# Designing an antibody Fv against pyridoxamine 5'-phosphate oxidase

The target is an archaeal pyridoxamine 5'-phosphate oxidase.

Target sequence: MKDTASKVKFSKKEIQFLEQNELCRFATASKKGEPHIVPVSYVFHEGFPYIVTDYGTKKLKNLKQNPHAAILVDTAGTQKLLLISGSVAIIEKGEEYRNLYKIFHEKLDWVKRDPWKEGEAPFVRINPTFKAGWGLRDEK

Starting Fv, numbered sequentially along each chain: VH: EVHLVESGGALVKPGGSLKLSCAASGFELLHAAVSWVRQTPDKRLEWVATIEKLAPAAYYPDSVKGQFTISRDNAKNTLYLQMSSLKSEDTAMYYCSIRMFLSRAYWGQGTSVTVSS VL: DVLMTQTPLSLPVSLGDQASISCKSSQSLDYEDEDIRLEWYLQKPGQSPKLLVYKVSKRASGVPDRFSGSGSGTDFTLKISRVEAEDLGTYYCFQRQQYPYAFGGGTKLEIK

Predicted complex (target, then binder):
Amino acid sequence: MKDTASKVKFSKKEIQFLEQNELCRFATASKKGEPHIVPVSYVFHEGFPYIVTDYGTKKLKNLKQNPHAAILVDTAGTQKLLLISGSVAIIEKGEEYRNLYKIFHEKLDWVKRDPWKEGEAPFVRINPTFKAGWGLRDEK
Amino acid sequence: EVHLVESGGALVKPGGSLKLSCAASGFELLHAAVSWVRQTPDKRLEWVATIEKLAPAAYYPDSVKGQFTISRDNAKNTLYLQMSSLKSEDTAMYYCSIRMFLSRAYWGQGTSVTVSS
Amino acid sequence: DVLMTQTPLSLPVSLGDQASISCKSSQSLDYEDEDIRLEWYLQKPGQSPKLLVYKVSKRASGVPDRFSGSGSGTDFTLKISRVEAEDLGTYYCFQRQQYPYAFGGGTKLEIK
């Protein structure tokens, strides 16, 4: 594996926050700009947030027309949140797919309980171009 | 493996109330769309209520809206159906059902509700 | 509200026959380019319904290839190419494309 540096750098506190959480609000928009936002599971891995979705969904149709997305990760009662947005890559098969599936299976209990086969659902990678956070400053 | 077990069905008089439970194991209900479906004595199936995955919103047909309330207790991994103002038309076998990520579906065995004088 | 009309209500067959069950919706289930959430269930006596087909034409795990679903818009069909004894029971179509969700009235597949 070689990690190409993301355009956006995450602090240690931001990485810990992203790795300690598994739920986000996932935002897409149609070509005309009609927004769509839904809760999904995500995995943060090597500088990139990933989600998995079913084929034939509004979010995937939006991404095919307009390959930009955002996620918002927040936690009730902790006053911490992180917004990440950027361009999107859709990963449907191959070695990258199988590696992502293994990572999702290891990190998300629901994936262990409801496994699927390569080709049944695409992964979506957000390539970050913007972040904004609250409550995640370094403590000295 | 996923299992769903309904309970709480009973014989009740018209106007009465009843709370059904569906205990789930092998899967967290938060990550599934969870529903109640009833089968009346004539074998018709009727969708009664749904909570979508990862969301608190509940949906009902007009026939039971305001009469039934679906809820999910994530800590107990249990789905509930609170029924009030029961009528003879509510006599049915009540199933809980879940839809998972890729359209996989699981159903419980059902619990029987009879509304009779 | 979308109404689902199944025909026939009863379908007597001999083992080995082809069977065809129709399900019509009162409104088109097409929604942009999204997959249509039209499903077929089989309920055998004394059992809960079991999913056979989802997204119009995709067979659930373990469902034999003699079952095939098709359709679009308002017209949907389930076909069984060679009926076996284990296929007997009541078939229901179900739309979960839009609220309120709705089942068809059922088709009982039975021996002549």

All structures and binding outcomes here are computer predictions, not measurements.

## Round 1: heavy F101M and light E34Q

Problem: Heavy Phe101, in CDR-H3, packs against target Val52, Thr53, Asp54, Trp110, Trp116 and Ala121. Light Glu34, in CDR-L1, touches target Thr57 and Lys58. How do methionine and glutamine fare in their places?

Solution: Predicted affinity decreases sharply, so the start remains the running best. Heavy Met101 packs only on target Val52 and the two tryptophans, and light Gln34 loses target Lys58. A flexible chain probably fills the site less well than a ring, though either mutation could be responsible.

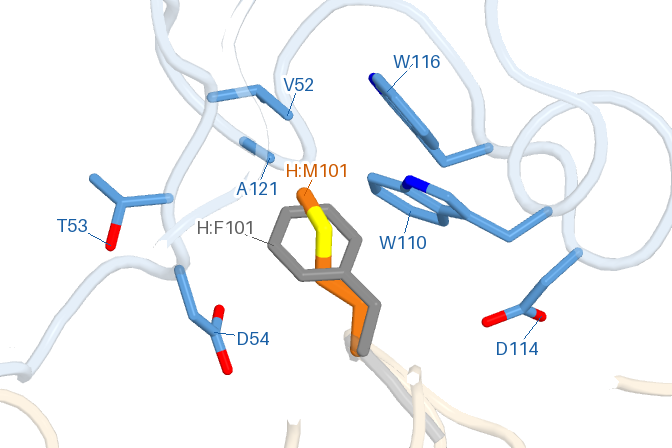
Heavy F101M near target Val52, Trp110 and Trp116, with the old side chain gray, the new one orange and target residues blue. Each close-up shows one of several predicted models, with close polar atoms joined by dashes; the discussion ignores those that don't recur across predictions.

## Round 2: heavy H31A and L54S

Problem: Heavy His31, in CDR-H1, rests on target Trp110, while heavy Leu54, in CDR-H2, covers target Leu23, Pro39 and Val40. What happens when both shrink?

Solution: The modelled interaction gets much weaker, and the pair is dropped. No reliable binding pose emerges. Lost packing at either site is a plausible cause.

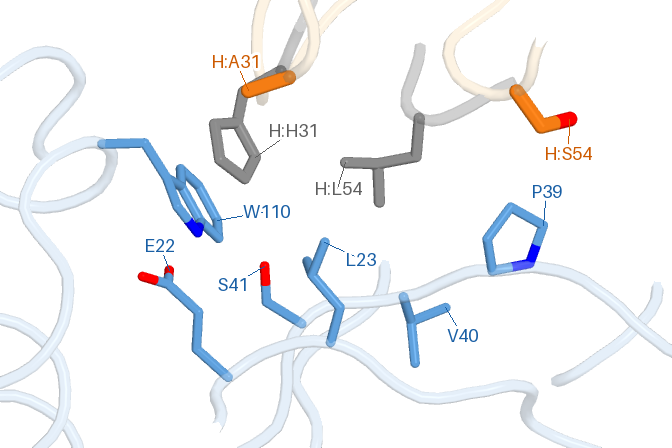
Heavy L54S and H31A, laid onto the earlier design's pose, near target Leu23, Pro39, Val40 and Trp110.

## Round 3: heavy H31G

Problem: What if heavy His31 alone changes, trading the ring that meets target Trp110 for glycine?

Solution: The variant is predicted to bind far more weakly and is discarded. Heavy Gly31 makes no lasting contact, and heavy Phe27 loses target Asp114. The histidine probably helps seat the loop, which may also account for round 2.

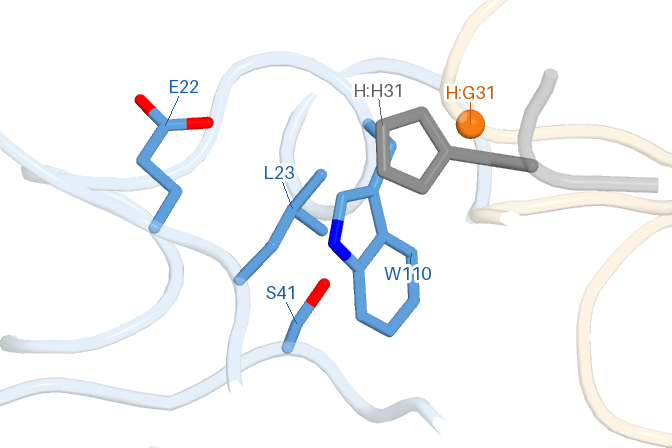
Heavy H31G with target Glu22, Leu23, Ser41 and Trp110.

## Round 4: light D33G

Problem: Light Asp33, in an acidic run of CDR-L1, only grazes target Lys61. What does glycine do here?

Solution: Predicted affinity increases, making this the running best. Light Gly33 also just brushes target Lys61, so contacts do not explain the gain. Glycine may ease the loop's shape or its crowding of negative charges.

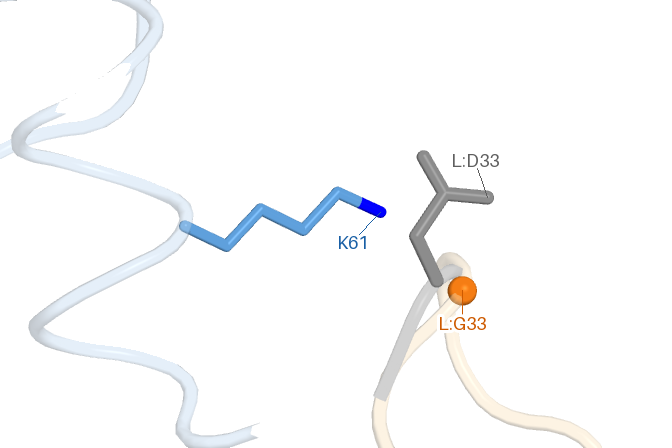
Light D33G beside target Lys61.

## Round 5: heavy E28K

Problem: Heavy Glu28, in CDR-H1, lies close to target Asp109, another negative charge. What follows from making it positive?

Solution: The modelled interaction gets much weaker, so glutamate stays. Heavy Lys28 hardly reaches target Asp109, and heavy Phe101 loses target Asp54. The reversal creates no salt bridge, but the size of the loss is unexplained.

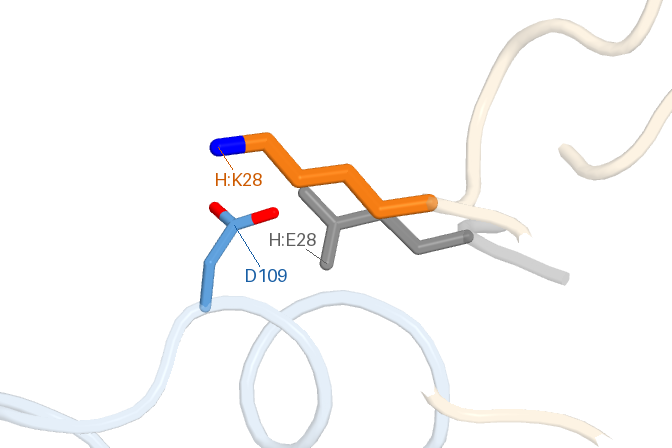
Heavy E28K beside target Asp109.

## Round 6: heavy L102F and light Y31N

Problem: Heavy Leu102 packs on target Asp54, Trp116 and Glu120, while light Tyr31 skims target Lys58. How does the design respond to phenylalanine and asparagine, respectively?

Solution: Predicted affinity decreases steeply, and neither is kept. Light Asn31 hydrogen-bonds to the backbone of target Gly56. Heavy Phe102 packs on target Trp116, Glu120 and Ala121, while heavy Phe101 loses Trp116 and Ala121. The new ring may displace its neighbour, though its effect is not isolated.

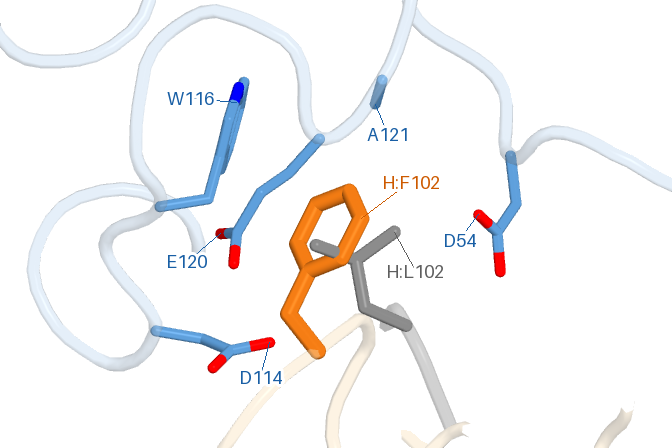
Heavy L102F with target Asp54, Trp116, Glu120 and Ala121.

## Round 7: heavy E28F

Problem: How does an uncharged ring compare with heavy Glu28 next to target Asp109?

Solution: This variant is predicted to bind more weakly and is set aside. Heavy Phe28 packs on target Asp109 and Arg113, yet the added contact does not pay. Since lysine also loses, glutamate may suit the wider surroundings, including that arginine.

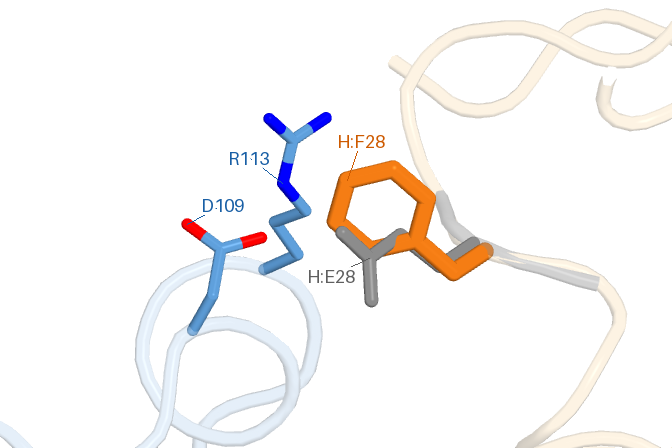
Heavy E28F with target Asp109 and Arg113.

## Round 8: heavy F101Q and L102I

Problem: Heavy Phe101 and Leu102 both pack on target Trp116, and the ring also reaches target Val52 and Trp110. What do a polar glutamine and an isoleucine make of this site?

Solution: The modelled interaction gets weaker, and the running best stands. Heavy Gln101 packs only on target Trp110, while heavy Ile102 meets target Asp54, Trp116 and Ala121. The loop gains backbone hydrogen bonds to target Asp114, but heavy Arg104 loses its salt bridge there. The new bonds apparently cannot offset the losses.

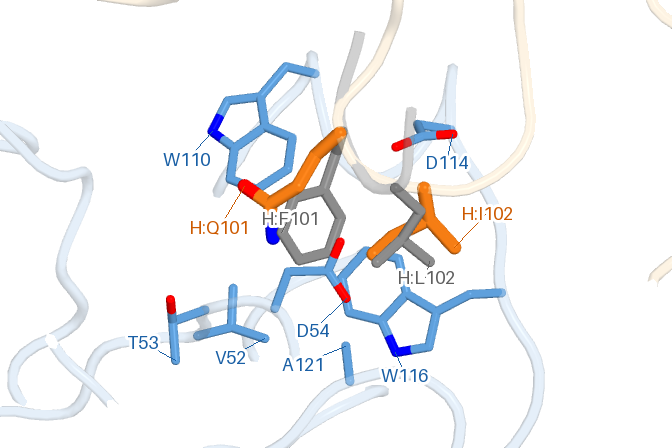
Heavy F101Q and L102I among target Val52, Trp110, Asp114 and Trp116.

## Round 9: heavy F101Y

Problem: Heavy Phe101 sits among target Val52, Trp110, Trp116 and Ala121. What difference does one hydroxyl on its ring make?

Solution: Predicted affinity decreases greatly, so phenylalanine remains. The variant has no dependable pose. The site may lack room or a hydrogen-bonding partner for the hydroxyl; together with methionine and glutamine, this suggests a need for a close, nonpolar fit.

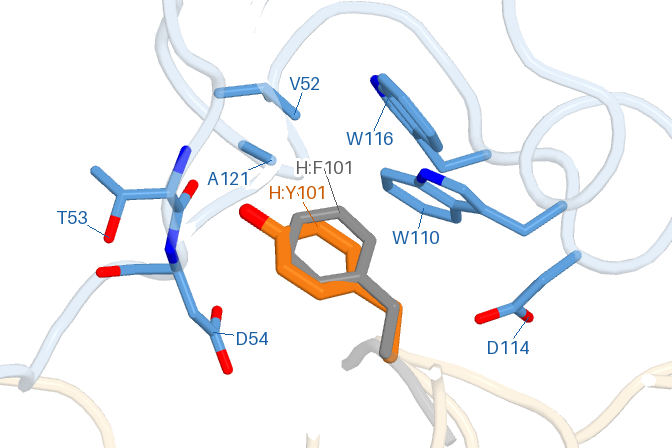
Heavy F101Y among target Val52, Trp110, Trp116 and Ala121.

## Round 10: heavy L30F and M100T

Problem: Heavy Leu30 has no consistent target contact, and heavy Met100 lies against target Asp114. What comes of phenylalanine at the first and threonine at the second?

Solution: The pair is predicted to bind more tightly and becomes the running best. Heavy Phe30 reaches target Leu23. Heavy Thr100, Tyr106 and Arg104 gain hydrogen bonds to target Asp114, although heavy Phe101 loses its backbone bond there. A hydroxyl plausibly suits aspartate better than methionine does, but the new ring may also contribute.

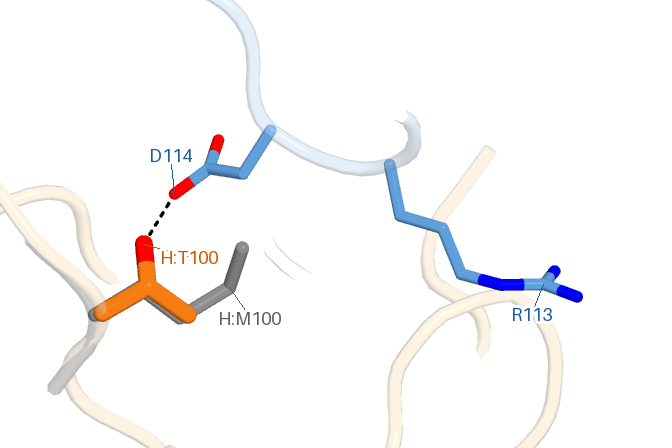
Heavy M100T with target Arg113 and Asp114.

## Round 11: heavy L54R

Problem: Heavy Leu54 covers the nonpolar target residues Leu23, Pro39 and Val40. What happens with a charged arginine there?

Solution: Predicted affinity is essentially unchanged, and leucine stays. Heavy Arg54 packs on the same three residues, probably through the hydrocarbon part of its side chain.

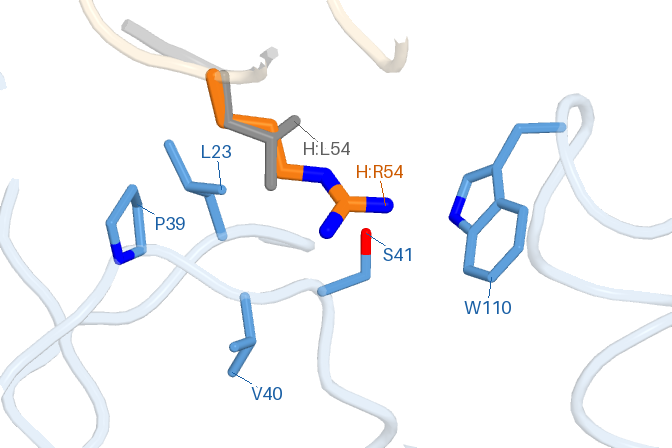
Heavy L54R with target Leu23, Pro39 and Val40.

## Round 12: heavy R104L and light D35G

Problem: Heavy Arg104 forms salt bridges with target Asp114 and Glu120. Light Asp35 packs on target Gly56, sharing a backbone hydrogen bond. How do leucine and glycine compare?

Solution: The modelled interaction gets far weaker, and both are rejected. The pose shifts, leaving heavy Leu104 barely against target Arg113 and Asp114, and light Gly35 barely against target Gly56. Losing the positive charge probably matters, though glycine may also loosen the light-chain loop.

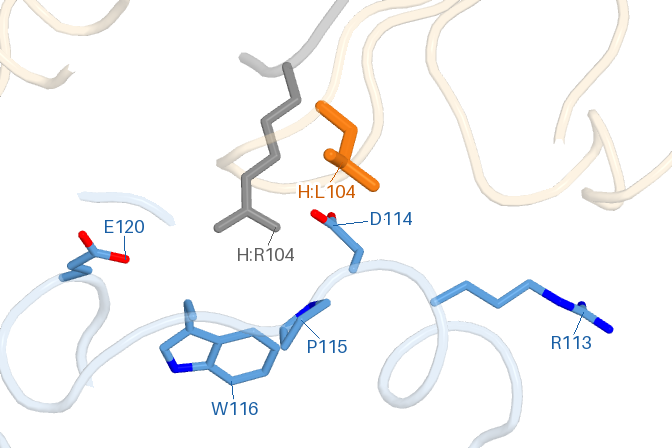
Heavy R104L with target Asp114, Pro115 and Glu120.

## Round 13: heavy S103D and light E34V

Problem: Heavy Ser103 lightly touches target Asp54, and light Glu34 packs on target Thr57 and Lys58. What is the effect of adding an acid at the first and swapping one for valine at the second?

Solution: Predicted affinity increases, and both join the running best. Light Val34 keeps both contacts, while heavy Asp103 puts a like charge near target Asp54. Heavy Phe101 regains its backbone bond to target Asp114 but loses Asp54, and heavy Tyr106 loses its hydrogen bond. The contacts give no clear reason for the gain, and neither mutation can be credited alone.

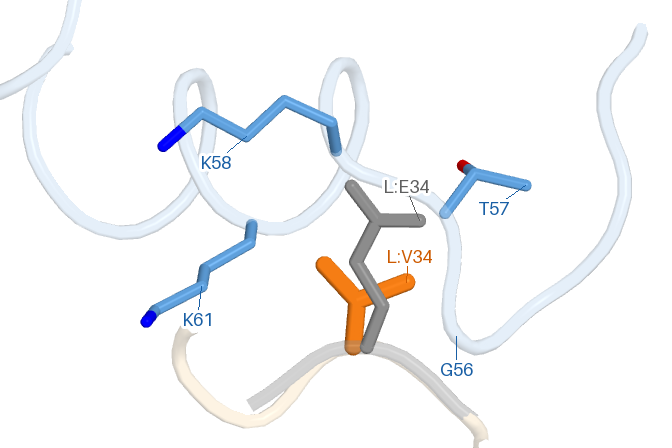
Light E34V with target Gly56, Thr57, Lys58 and Lys61.

## Round 14: heavy F27R and D103E

Problem: Heavy Phe27 packs on target Trp110 and Asp114, and heavy Asp103 neighbours target Asp54. How do arginine and the longer acid, glutamate, perform?

Solution: The modelled interaction holds about level, so neither is adopted. Heavy Arg27 gives up target Trp110 but forms a salt bridge with Asp114, and heavy Glu28 forms one with target Arg113. Heavy Glu103 remains near target Asp54. Polar gains may simply balance lost aromatic packing.

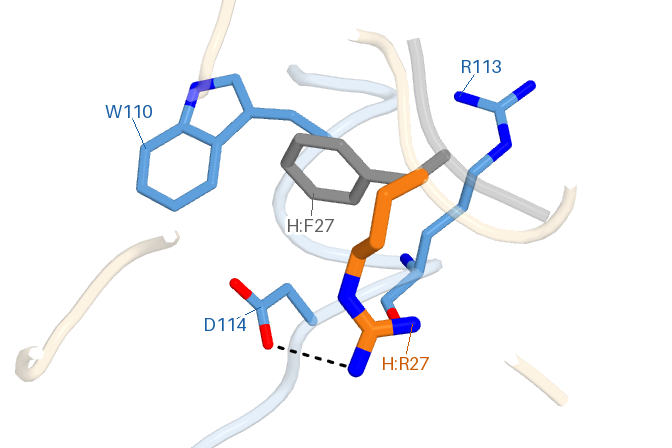
Heavy F27R with target Trp110, Arg113 and Asp114.

## Round 15: heavy R104K and light D35S

Problem: Heavy Arg104 pairs with target Asp114 and Glu120, and light Asp35 holds target Gly56. What changes with lysine and serine?

Solution: The variant is predicted to bind about as tightly, leaving the running best in place. Heavy Lys104 loses target Glu120 but keeps the Asp114 salt bridge and a hydrogen bond to the Pro115 backbone. Light Ser35 preserves the contacts with target Gly56. Set against round 12, this suggests that the retained contacts matter more than the exact residues.

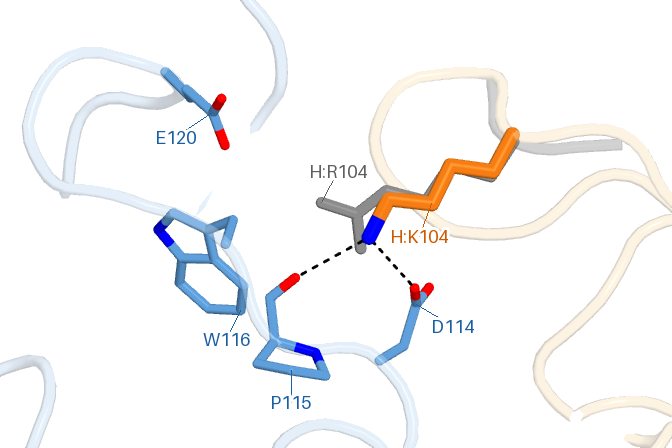
Heavy R104K with target Asp114, Pro115 and Glu120.

## Round 16: heavy L54N and R104K

Problem: What if lysine again replaces heavy Arg104 at target Asp114 and Glu120, while asparagine replaces heavy Leu54 on target Leu23, Pro39 and Val40?

Solution: Predicted affinity barely moves, and the pair is not kept. Heavy Asn54 retains target Leu23 and Pro39, and heavy Lys104 behaves as before. With arginine also tolerated, heavy position 54 seems not to require a hydrophobic residue.

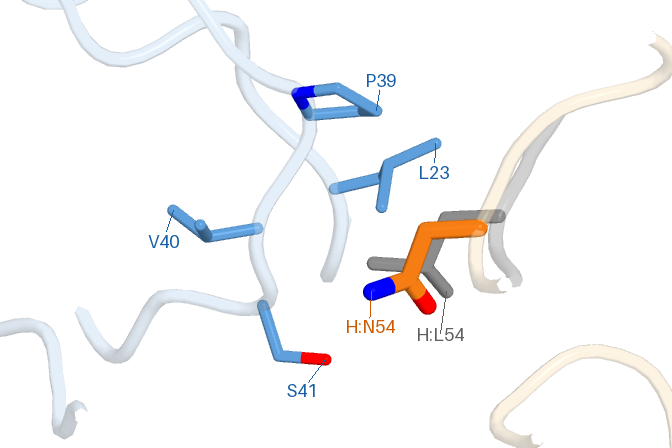
Heavy L54N with target Leu23, Pro39 and Val40.

## Round 17: light Y31S

Problem: Light Tyr31 makes only glancing contact with target Lys58. What does a small serine change?

Solution: The modelled interaction stays much the same, and tyrosine is retained. Light Ser31 has no stable contact. Light Val34 gains target Lys61, while light Glu32 loses its salt bridge to target Lys58. The ring seems to add little.

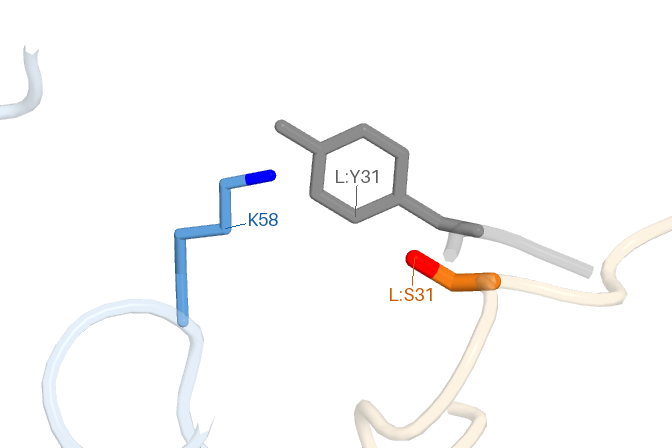
Light Y31S beside target Lys58.

## The resulting design

The best design overall comes from round 13 and carries heavy L30F, M100T and S103D with light D33G and E34V. Its interface is modelled with confidence, and it is predicted to bind far more tightly than the start.

Final sequences: VH: EVHLVESGGALVKPGGSLKLSCAASGFELFHAAVSWVRQTPDKRLEWVATIEKLAPAAYYPDSVKGQFTISRDNAKNTLYLQMSSLKSEDTAMYYCSIRTFLDRAYWGQGTSVTVSS VL: DVLMTQTPLSLPVSLGDQASISCKSSQSLDYEGVDIRLEWYLQKPGQSPKLLVYKVSKRASGVPDRFSGSGSGTDFTLKISRVEAEDLGTYYCFQRQQYPYAFGGGTKLEIK

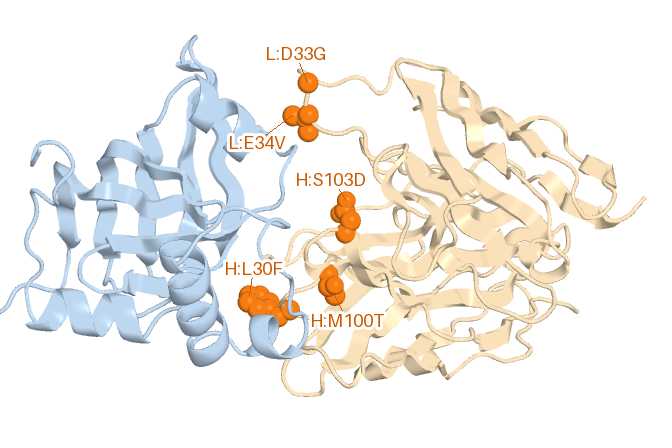
The whole final complex, with the target pale blue, the binder pale orange and side chains that differ from the start as orange spheres.

## What this target wants

The predictions favor an interface centred on CDR-H3. Phenylalanine at heavy 101 fits among target Val52, Trp110, Trp116 and Ala121, with heavy Leu102 alongside and heavy His31 against Trp110. Target Asp114 appears to want polar partners: threonine at heavy 100 and a positive charge, arginine or lysine, at heavy 104.

In the light chain, they favor glycine at 33 and a preserved backbone bond from position 35 to target Gly56, which aspartate or serine supplies. Light Val34, heavy Phe30 and heavy Asp103 belong to improved designs, though each arrived with a second mutation. Heavy 27, heavy 54 and light 31 allow some variety.

The predictions argue against tyrosine at heavy 101, glycine at heavy 31, and lysine or phenylalanine in place of heavy Glu28. With less certainty, because the mutations came in pairs, they also disfavor methionine or glutamine at heavy 101, a ring at heavy 102, and leucine at heavy 104 together with glycine at light 35.